Interviewer: The target is an archaeal translation elongation factor EFTu-like domain-containing protein, possibly just one domain of it: MGEFLIQSPFADGDEMVLQGIVQSGTVYIGTRLKLIGVEAAVISIEQFNKKISSASQGMNVGLRIKRVKDAEHLSDKIVEF

The starting binder is an antibody Fv: VH: QVQLQQSRAELARPGASVKMSCKASGYTYRYTAMQWVKQRPGQALEWIGYIFPGNGYAKNNQKFKDKATLTADKSSSTAYMQLSSLTSDDSAVYYCARPGGEREYWGQGTTLTVSS VL: DIVLTQSPAILSVTPGDSVSLSCRASQSINKQLHWYQQRSHESPRLLITYVSDLASGIPSRFSGNGSGTDFTLNINSVETEDFGMYFCQQNYYGRYTFGGGTKLEIK

Folding the sequences together gives this model.
């Protein structure tokens, strides 16, 4: 139960990285993000090209997910998890 | 090789505006914003704001909300900062940067001198 | 806004000394604390990210520790190229602030 502010999506082949800031809660690998019309599981959590196991409130991280359509329109949006 | 090349030094009069640039080359797959930082002579670094050049998402330090406007041109990999209503307090070196990560990426700085 | 307070303002040492620089945050910032070095007339250089992670190419004589609001940069056996300014920087909630700096100078 938490919120993630998306700053910018970055496409990476059949995956993408959602760079953003954890607003509340803690994100783990496998956490499901509630995107518009779809859920996406967090594959990995990245800071400056290093993988970490979780991200807590206030952290600025990249959340790697399987690529979803129209994710580009998520910039500046808060999504729940 | 990633480089951040900043525009040349500026001399301006009070009340004017200037627009300086920061061009990234070799920039590939960092998932971070381009930061802008001010440093007056002999003083600490001061965060102005950041911008994600690919989508234009930007946030400014509240102190700079009416002073600095951050924009970017995705096709040229160039970030811009416009400073308006210049005063002598705006005389400083301005850096663009992608701080953090495994490698440090800072521009060389653009010096702005505001004098009458 | 989160204020970072660095101490001491000036630290005078002889090469070979080991030193610690303090950075205190006005509120807890998790591990969102980073350290920069700036030599005269140069751009800042990243030393340490996330409290304790050395940046690429930074010698192991630099280390960092801390938690909550109190953070420390350690330089074991200062070398002549280490003299200059040191800044802490935080990015909690993506909002950046810098400390006022500590000048490391030769005694």

Where do they meet?

Designer: Mainly on the target's strands. VH Tyr31 lies against target Phe10, Val17 and Gln19, while VH Tyr50, Phe52, Asn55 and Tyr57 gather around target Gln7 and Ser8. VL Tyr93 rests on target Gln23. All structures and binding outcomes here are computed, not measured. Numbering runs sequentially along each chain, and residues without a VH or VL label belong to the target.

Interviewer: The starting design is our first reference. VL Tyr96, in CDR-L3, has no steady target contact. Is binding lost with VL Tyr96 to His?

Designer: No, it's predicted to be preserved, and the reference stays. Histidine makes no steady contact either, which probably explains the tolerance, although hydrogen bonds appear elsewhere.

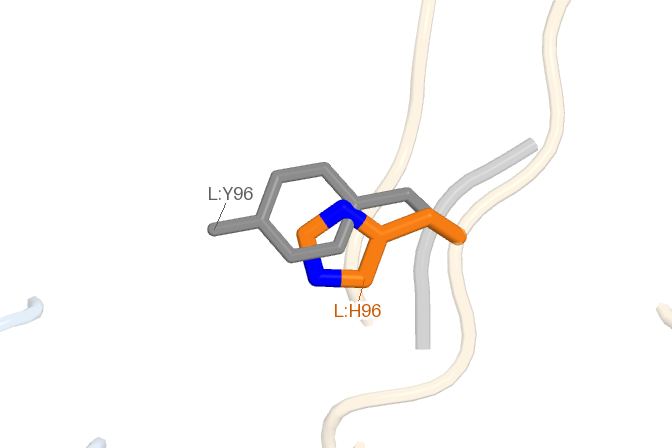
VL Tyr96 to His, with the old binder laid onto the new pose; old side chains are gray, new ones orange and target residues blue, though none is close enough here. Here and below, any dashes link polar atoms that lie close in one sampled model; the description keeps to bonds found in a majority of the models.

Interviewer: Nearby VL Tyr92 also lacks a steady contact. Tell me plainly whether VL Tyr92 to Trp helps or harms binding.

Designer: It helps in the prediction, and becomes the reference. Tryptophan only grazes Gln23, but VH Arg30 gains a salt bridge with Asp12, and VL Gln32 and VL Tyr50 gain hydrogen bonds to Gln23 and the Asn60 backbone, respectively. The benefit may be indirect.

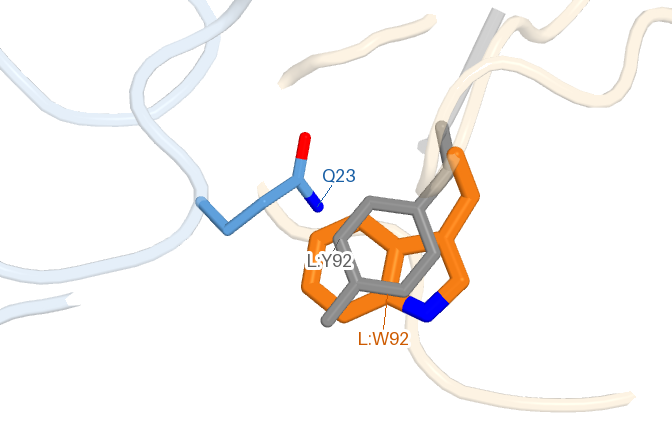
VL Tyr92 to Trp beside Gln23, with the old binder laid onto the new pose.

Interviewer: VH Tyr29, in CDR-H1, leans on the target's loop residues Phe48 and Asn49. Does VH Tyr29 to Thr tend to improve or spoil binding?

Designer: It tends to spoil predicted binding. Threonine hardly reaches either residue, and the Asp12 salt bridge and the packing of VH Pro99 against Phe48 disappear. A short side chain probably cannot cover the loop as the ring does.

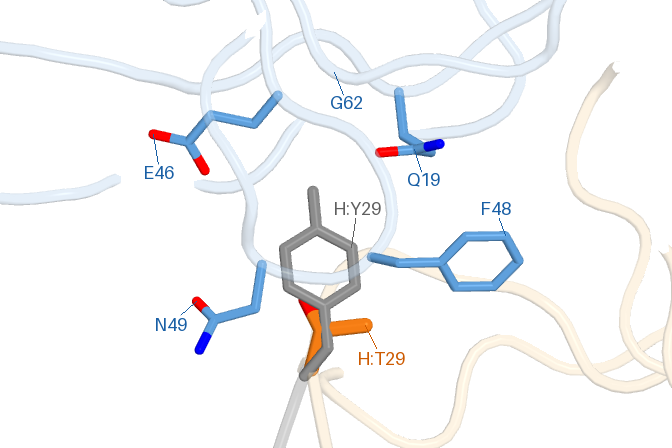
VH Tyr29 to Thr near Glu46, Phe48 and Asn49.

Interviewer: VH Tyr31 contacts Phe10 and Val17, VL Asn91 brushes Ile21, and VL Gly94 brushes Leu5 and Ile21. Is binding lost with VH Tyr31 to Leu, VL Asn91 to Lys and VL Gly94 to Trp?

Designer: Yes, predicted binding declines sharply, and no reliable pose emerges. Losing the aromatic ring beside Phe10 or crowding CDR-L3 could be responsible, but the effects can't be separated.

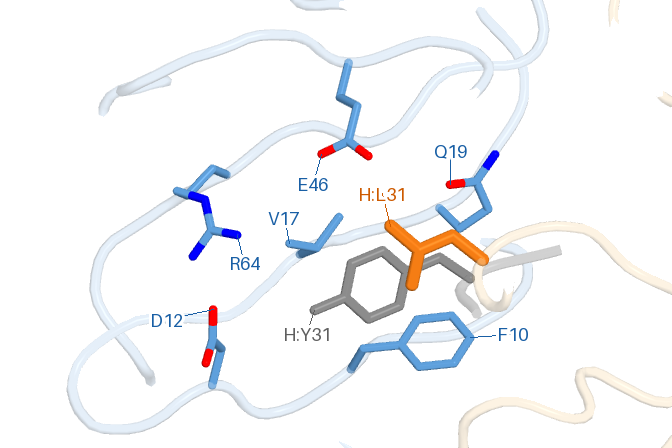
VH Tyr31 to Leu near Phe10, Val17 and Gln19.

Interviewer: VH Tyr50 grazes Gln7, while VL Tyr50 covers Gly58 and Met59 and hydrogen-bonds to the Asn60 backbone. Does combining VH Tyr50 to Asn and VL Tyr50 to Trp with VH Tyr31 to Leu, beside Phe10 and Val17, help or harm?

Designer: It harms predicted binding greatly, leaving the pose uncertain. VH Leu31 is shared with the previous round, which makes it a suspect, though neither round isolates it.

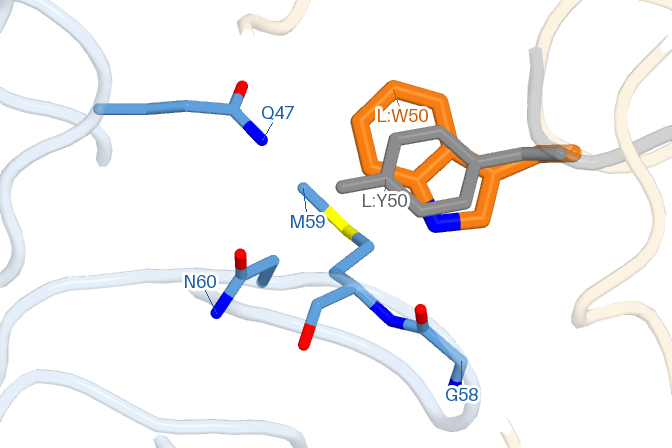
VL Tyr50 to Trp, laid onto the earlier pose near Gly58, Met59 and Asn60.

Interviewer: VH Tyr29 still meets Phe48 and Asn49, and VH Phe52 covers Gln7, Ser8, Phe10 and Gln19. VL Tyr93 contacts Gln23 and Ile78 and hydrogen-bonds to Glu3. Do VH Tyr29 to Lys, VH Phe52 to Tyr and VL Tyr93 to Gly improve or spoil binding?

Designer: Together they tend to spoil it in the model, and the pose shifts. VH Tyr52 hydrogen-bonds to Gln7 and Asn60, but VH Lys29 only skims Asn49, and VL Gly93 skims Leu5 and Gln23. Lost aromatic packing may outweigh the new bonds.

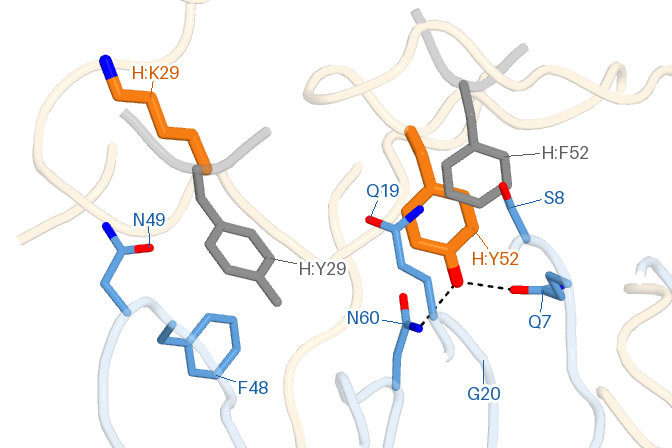
VH Phe52 to Tyr and VH Tyr29 to Lys with Gln7, Gln19, Asn49 and Asn60.

Interviewer: VH Asn55 hydrogen-bonds to Ser8 and the Pro9 backbone and, like VH Tyr31, touches Phe10. VH Tyr50 grazes Gln7. Is binding lost with VH Tyr31 to Trp, VH Tyr50 to Lys and VH Asn55 to Asp?

Designer: Yes, a steep decline is predicted, with no dependable pose. Aspartate lacks asparagine's side-chain hydrogen-bond donor, but the bulkier ring or the lysine's charge could matter just as much.

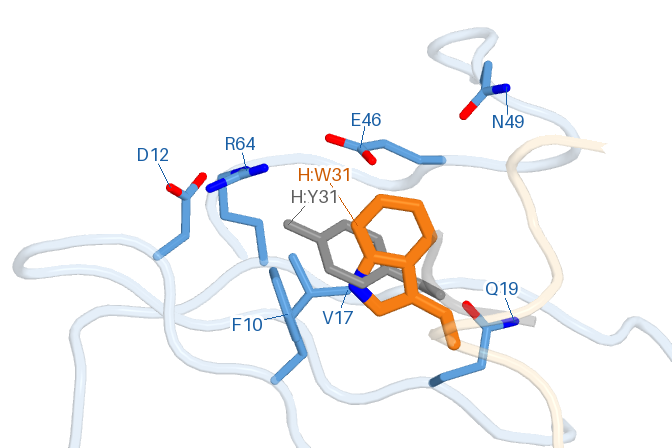
VH Tyr31 to Trp near Phe10, Val17 and Gln19.

Interviewer: VH Tyr31 and VH Phe52 both meet Phe10, and VL Tyr93 reaches Glu3, Gln23 and Ile78. Tell me plainly whether VH Tyr31 to Phe, VH Phe52 to Tyr and VL Tyr93 to Phe help or harm.

Designer: They help predicted binding, giving a new reference with a shifted pose. VH Phe31 contacts Phe10, Asp12, Val17 and Gln19, and its backbone hydrogen-bonds to Gln19. VH Tyr52 keeps the old ring's partners. VL Phe93, lacking the hydroxyl, leaves Glu3 and settles against Gln23, Gln57 and Gly58, bonding backbone to backbone with Gly58. Keeping the rings while changing their hydroxyls may permit a better fit, though no single substitution earns the credit.

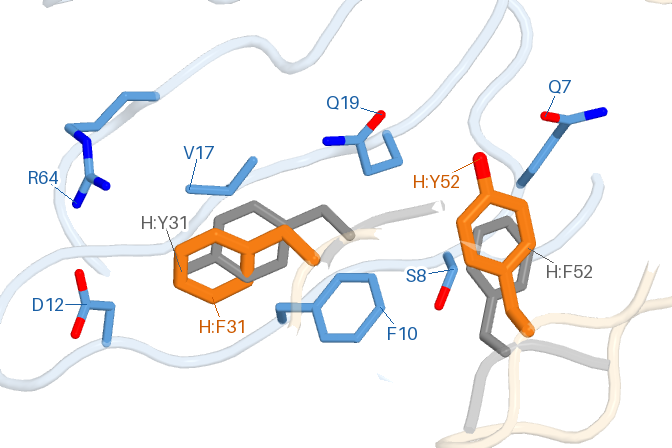
VH Tyr31 to Phe and VH Phe52 to Tyr with Gln7, Phe10, Val17 and Gln19.

Interviewer: VH Tyr29 now hydrogen-bonds to Glu46. Could you tell me whether VH Tyr29 to Lys alone tends to improve or spoil binding?

Designer: It's predicted to spoil it badly. Lysine forms a salt bridge with Glu46, yet VH Phe31 loses its packing against Gln19, and VH Tyr52 and VH Asn55 lose contacts with Gln7. In this setting, the charge pair seems to come at the expense of the fit along the strands.

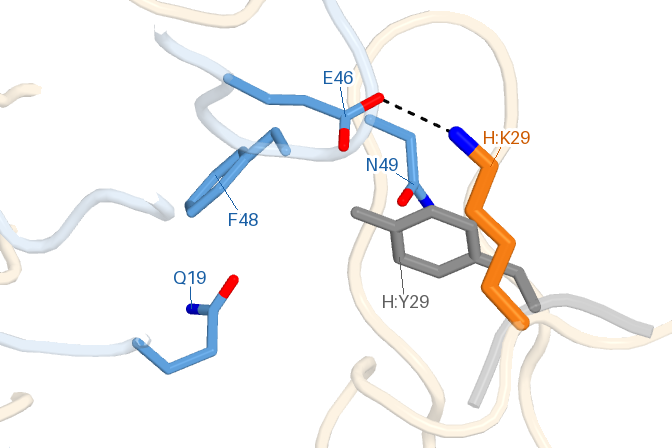
VH Tyr29 to Lys with Gln19, Glu46, Phe48 and Asn49.

Interviewer: VH Gly101, in CDR-H3, lightly touches Phe48 and Asn49. Is binding lost with VH Gly101 to Asn?

Designer: Yes, computed binding falls steeply. Asparagine merely brushes those residues and Lys50, while hydrogen bonds from VH Arg30 to the Ala11 backbone and VH Asn55 to Ser75 vanish. The local contacts don't explain so large a drop.

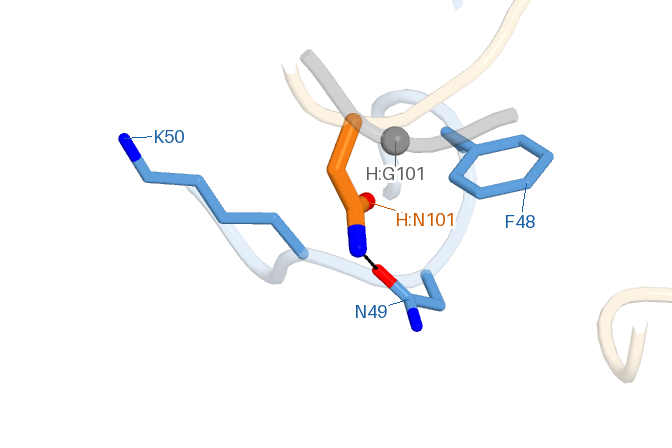
VH Gly101 to Asn near Phe48, Asn49 and Lys50, with the old binder laid onto the new pose.

Interviewer: VH Tyr52 covers Gln7, Ser8, Phe10 and Gln19; VH Asn55 bonds to Ser8, Ser75 and the Gln7 backbone; VL Tyr50 rests on Gln47. Do VH Tyr52 to Lys, VH Asn55 to Tyr and VL Tyr50 to Thr help or harm?

Designer: They harm modelled binding severely. VH Lys52 keeps hold of Gln7 and forms a salt bridge with Asp76, but VH Tyr55 scarcely reaches Ser75, and VL Thr50 scarcely reaches Gln47. The pose shifts, and VH Phe31 loses Phe10. The salt bridge apparently cannot replace the lost packing and hydrogen bonds.

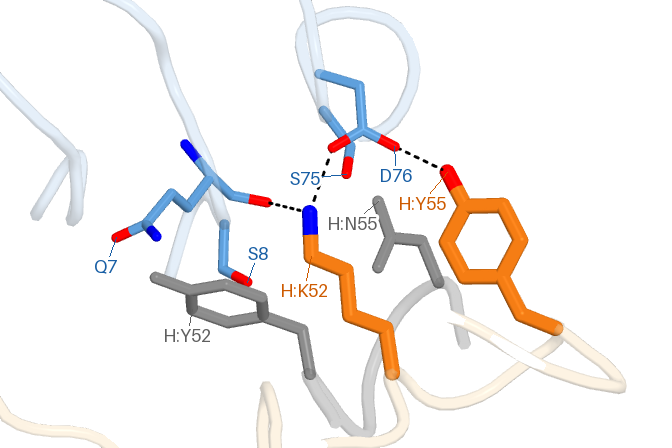
VH Tyr52 to Lys and VH Asn55 to Tyr near Gln7, Ser8, Ser75 and Asp76, with the old binder laid onto the new pose.

Interviewer: VH Tyr29 bonds to Glu46, VH Phe31 spans Phe10, Asp12, Val17 and Gln19, and VL Trp92 lies on Gln57 and Gly58. Do VH Tyr29 to Lys, VH Phe31 to Tyr and VL Trp92 to Tyr improve or spoil binding?

Designer: They tend to improve predicted binding, and this becomes the reference. VH Lys29 pairs with Glu46 and also hydrogen-bonds to Asn49. VH Tyr31 keeps Phe10, Val17 and Gln19 while bonding to Glu46, and VL Tyr92 retains Gly58. Since the lysine alone is unfavorable, its value seems to depend on its company, perhaps the restored hydroxyl that shares Glu46.

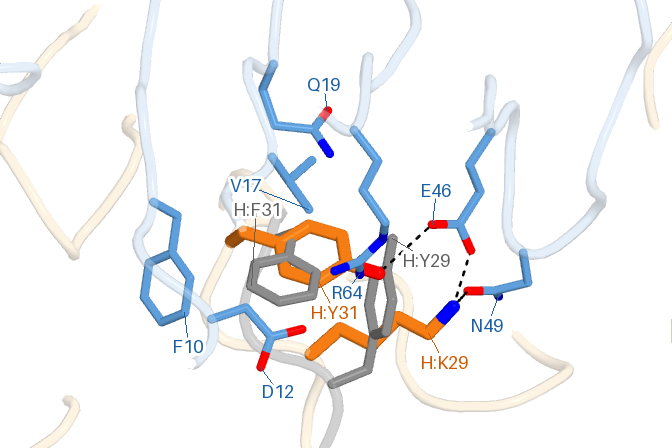
VH Phe31 to Tyr and VH Tyr29 to Lys with Phe10, Gln19, Glu46 and Asn49.

Interviewer: VH Asn55 bonds to Ser75 and the Gln7 backbone, VH Tyr57 holds Gln7 and Asp76, and VL Phe93 covers Gln23, Gln57 and Gly58. Is binding lost with VH Asn55 to Tyr, VH Tyr57 to Asn and VL Phe93 to His?

Designer: Yes, it's expected to decline greatly, in a different pose. VH Tyr55 meets Phe10, VH Asn57 takes over the Gln7 backbone bond, and VL His93 moves to Ile78. Disturbing anchors on both chains probably undoes the earlier arrangement.

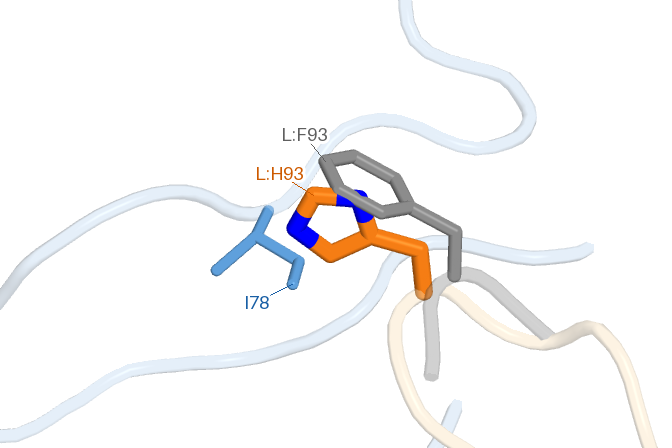
VL Phe93 to His beside Ile78, with the old binder laid onto the new pose.

Interviewer: VH Tyr50 hydrogen-bonds to Gln7, VH Asn55 to Ser75 and the Gln7 backbone, and VL Asn30 to Ser56 and the Gln57 backbone. Do VH Tyr50 to Asn, VH Asn55 to Met and VL Asn30 to Phe help or harm?

Designer: They do great harm in the prediction, which yields no trustworthy pose. Methionine and phenylalanine cannot reproduce an amide's hydrogen bonds, and asparagine may be too short to reach Gln7. Any of these could contribute.

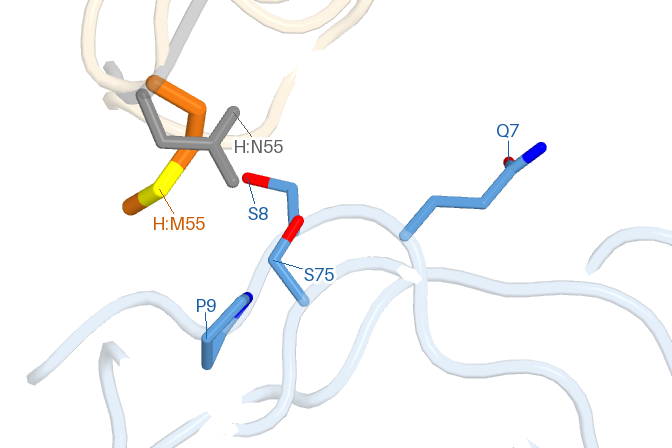
VH Asn55 to Met, laid onto the earlier pose near Gln7, Ser8, Pro9 and Ser75.

Interviewer: VH Lys29 engages Glu46 and Asn49, VL Phe93 covers Gln23, Gln57 and Gly58, and the VL Gly94 backbone bonds to Asn60. Do VH Lys29 to Ser, VL Phe93 to Gln and VL Gly94 to Glu improve or spoil binding?

Designer: They spoil predicted binding badly, and the binder can't be placed with confidence. Serine cannot supply the salt bridge, glutamine lacks the ring, and glutamate may distort the backbone that meets Asn60. Their shares are unknown.

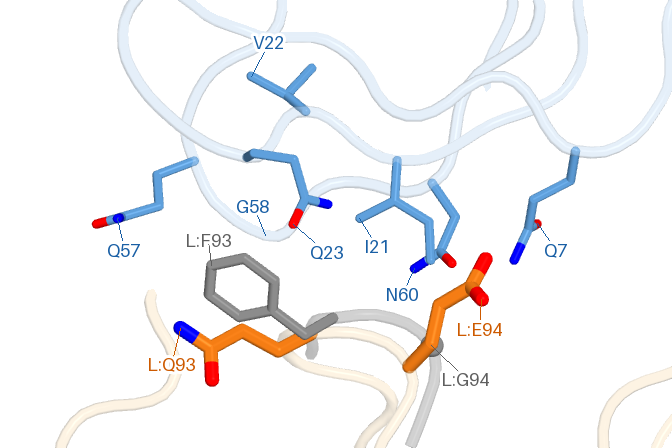
VL Phe93 to Gln and VL Gly94 to Glu, laid onto the earlier pose near Gln23, Gly58 and Asn60.

Interviewer: VH Tyr50 holds Gln7, VH Arg103 brushes Phe48 and Asn49, and VH Glu104 lies against Phe48. Is binding lost with VH Tyr50 to Arg, VH Arg103 to Glu and VH Glu104 to Asp?

Designer: Yes, modelled binding drops sharply. VH Arg50 only skims Gln7, Ile21 and Asn60, VH Glu103 grazes Asn49, and the shorter VH Asp104 has no steady contact. A looser hold on both Gln7 and Phe48 is a plausible cause.

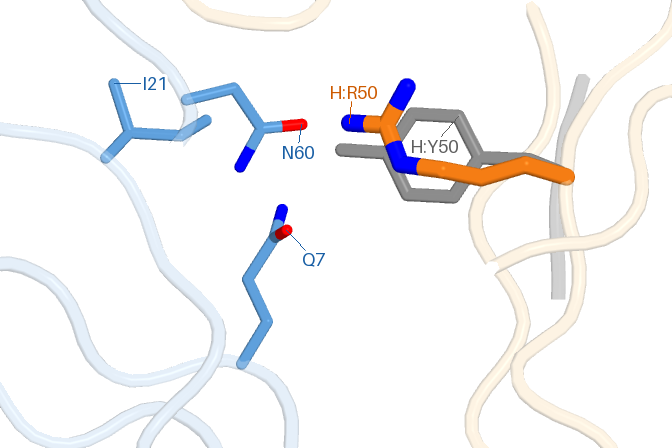
VH Tyr50 to Arg with Gln7, Ile21 and Asn60.

Interviewer: VH Gly101 grazes Asn49, VL Tyr50 covers Gln47 and Phe48, and VL Tyr92 rests on Gly58. Tell me plainly whether VH Gly101 to Asp, VL Tyr50 to Asn and VL Tyr92 to Asp help or harm.

Designer: Neither, really, by the prediction, so the reference stays. VH Asp101 brushes Asn49, VL Asp92 brushes Gly58, and VL Asn50 hydrogen-bonds to Gln47. That bond and gains elsewhere, including VL His34 against Phe48, may offset the lost rings.

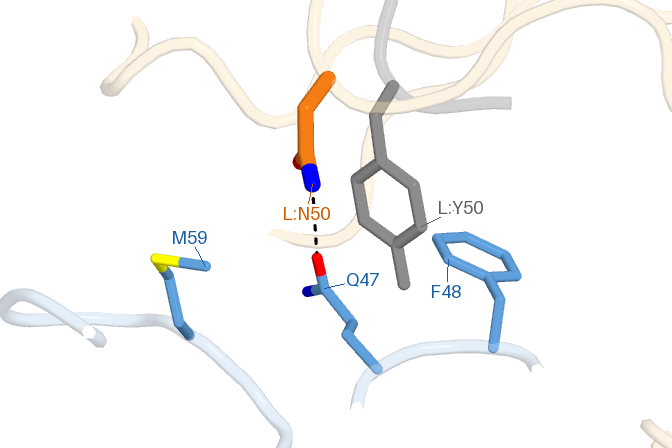
VL Tyr50 to Asn with Gln47, Phe48 and Met59.

Interviewer: Which design comes out best?

Designer: The reference from round twelve: VH: QVQLQQSRAELARPGASVKMSCKASGYTKRYTAMQWVKQRPGQALEWIGYIYPGNGYAKNNQKFKDKATLTADKSSSTAYMQLSSLTSDDSAVYYCARPGGEREYWGQGTTLTVSS VL: DIVLTQSPAILSVTPGDSVSLSCRASQSINKQLHWYQQRSHESPRLLITYVSDLASGIPSRFSGNGSGTDFTLNINSVETEDFGMYFCQQNYFGRYTFGGGTKLEIK

Its interface is confidently modelled, and its predicted binding is far better than the start's. It retains VH Tyr29 to Lys, VH Phe52 to Tyr and VL Tyr93 to Phe, while VH position 31 and VL position 92 are back to tyrosine.

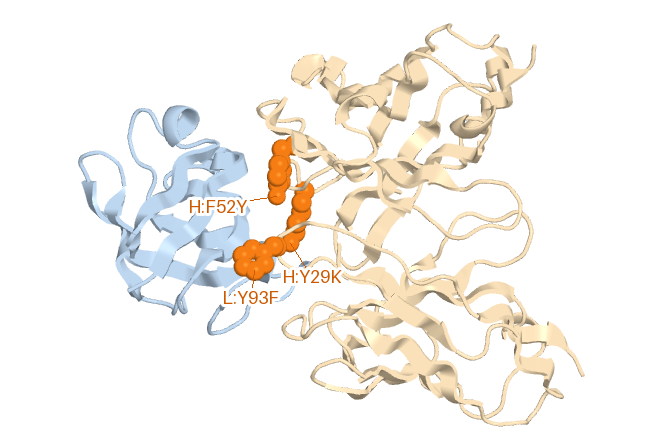
The whole final complex, with the target pale blue, the binder pale orange and side chains that differ from the start as orange spheres.

Interviewer: What does this target want from a binder?

Designer: The predictions favor flat aromatic side chains over its strands: Tyr or Phe at VH 31 against Phe10, Val17 and Gln19, and tyrosines at VH 50, 52 and 57, which can both pack and hydrogen-bond around Gln7. Among them, the small amide of VH Asn55 links the Gln7 backbone to Ser75. They also favor VL Phe93 against Gln23, Gln57 and Gly58, with VL Gly94 offering its backbone to Asn60. VH 29 seems to need reach toward Glu46 and Asn49, with lysine favored only in the combination of VH Tyr31, VL Tyr92 and VL Phe93. VL 50, 92 and 96 look more forgiving.

They argue against stripping the central rings, replacing the hydrogen-bonding asparagines with bulky or nonpolar residues, introducing VH Asn101 alone, or gaining a salt bridge at the cost of strand contacts. Most of this comes from combined substitutions, so it supports these groups of contacts more firmly than any one residue.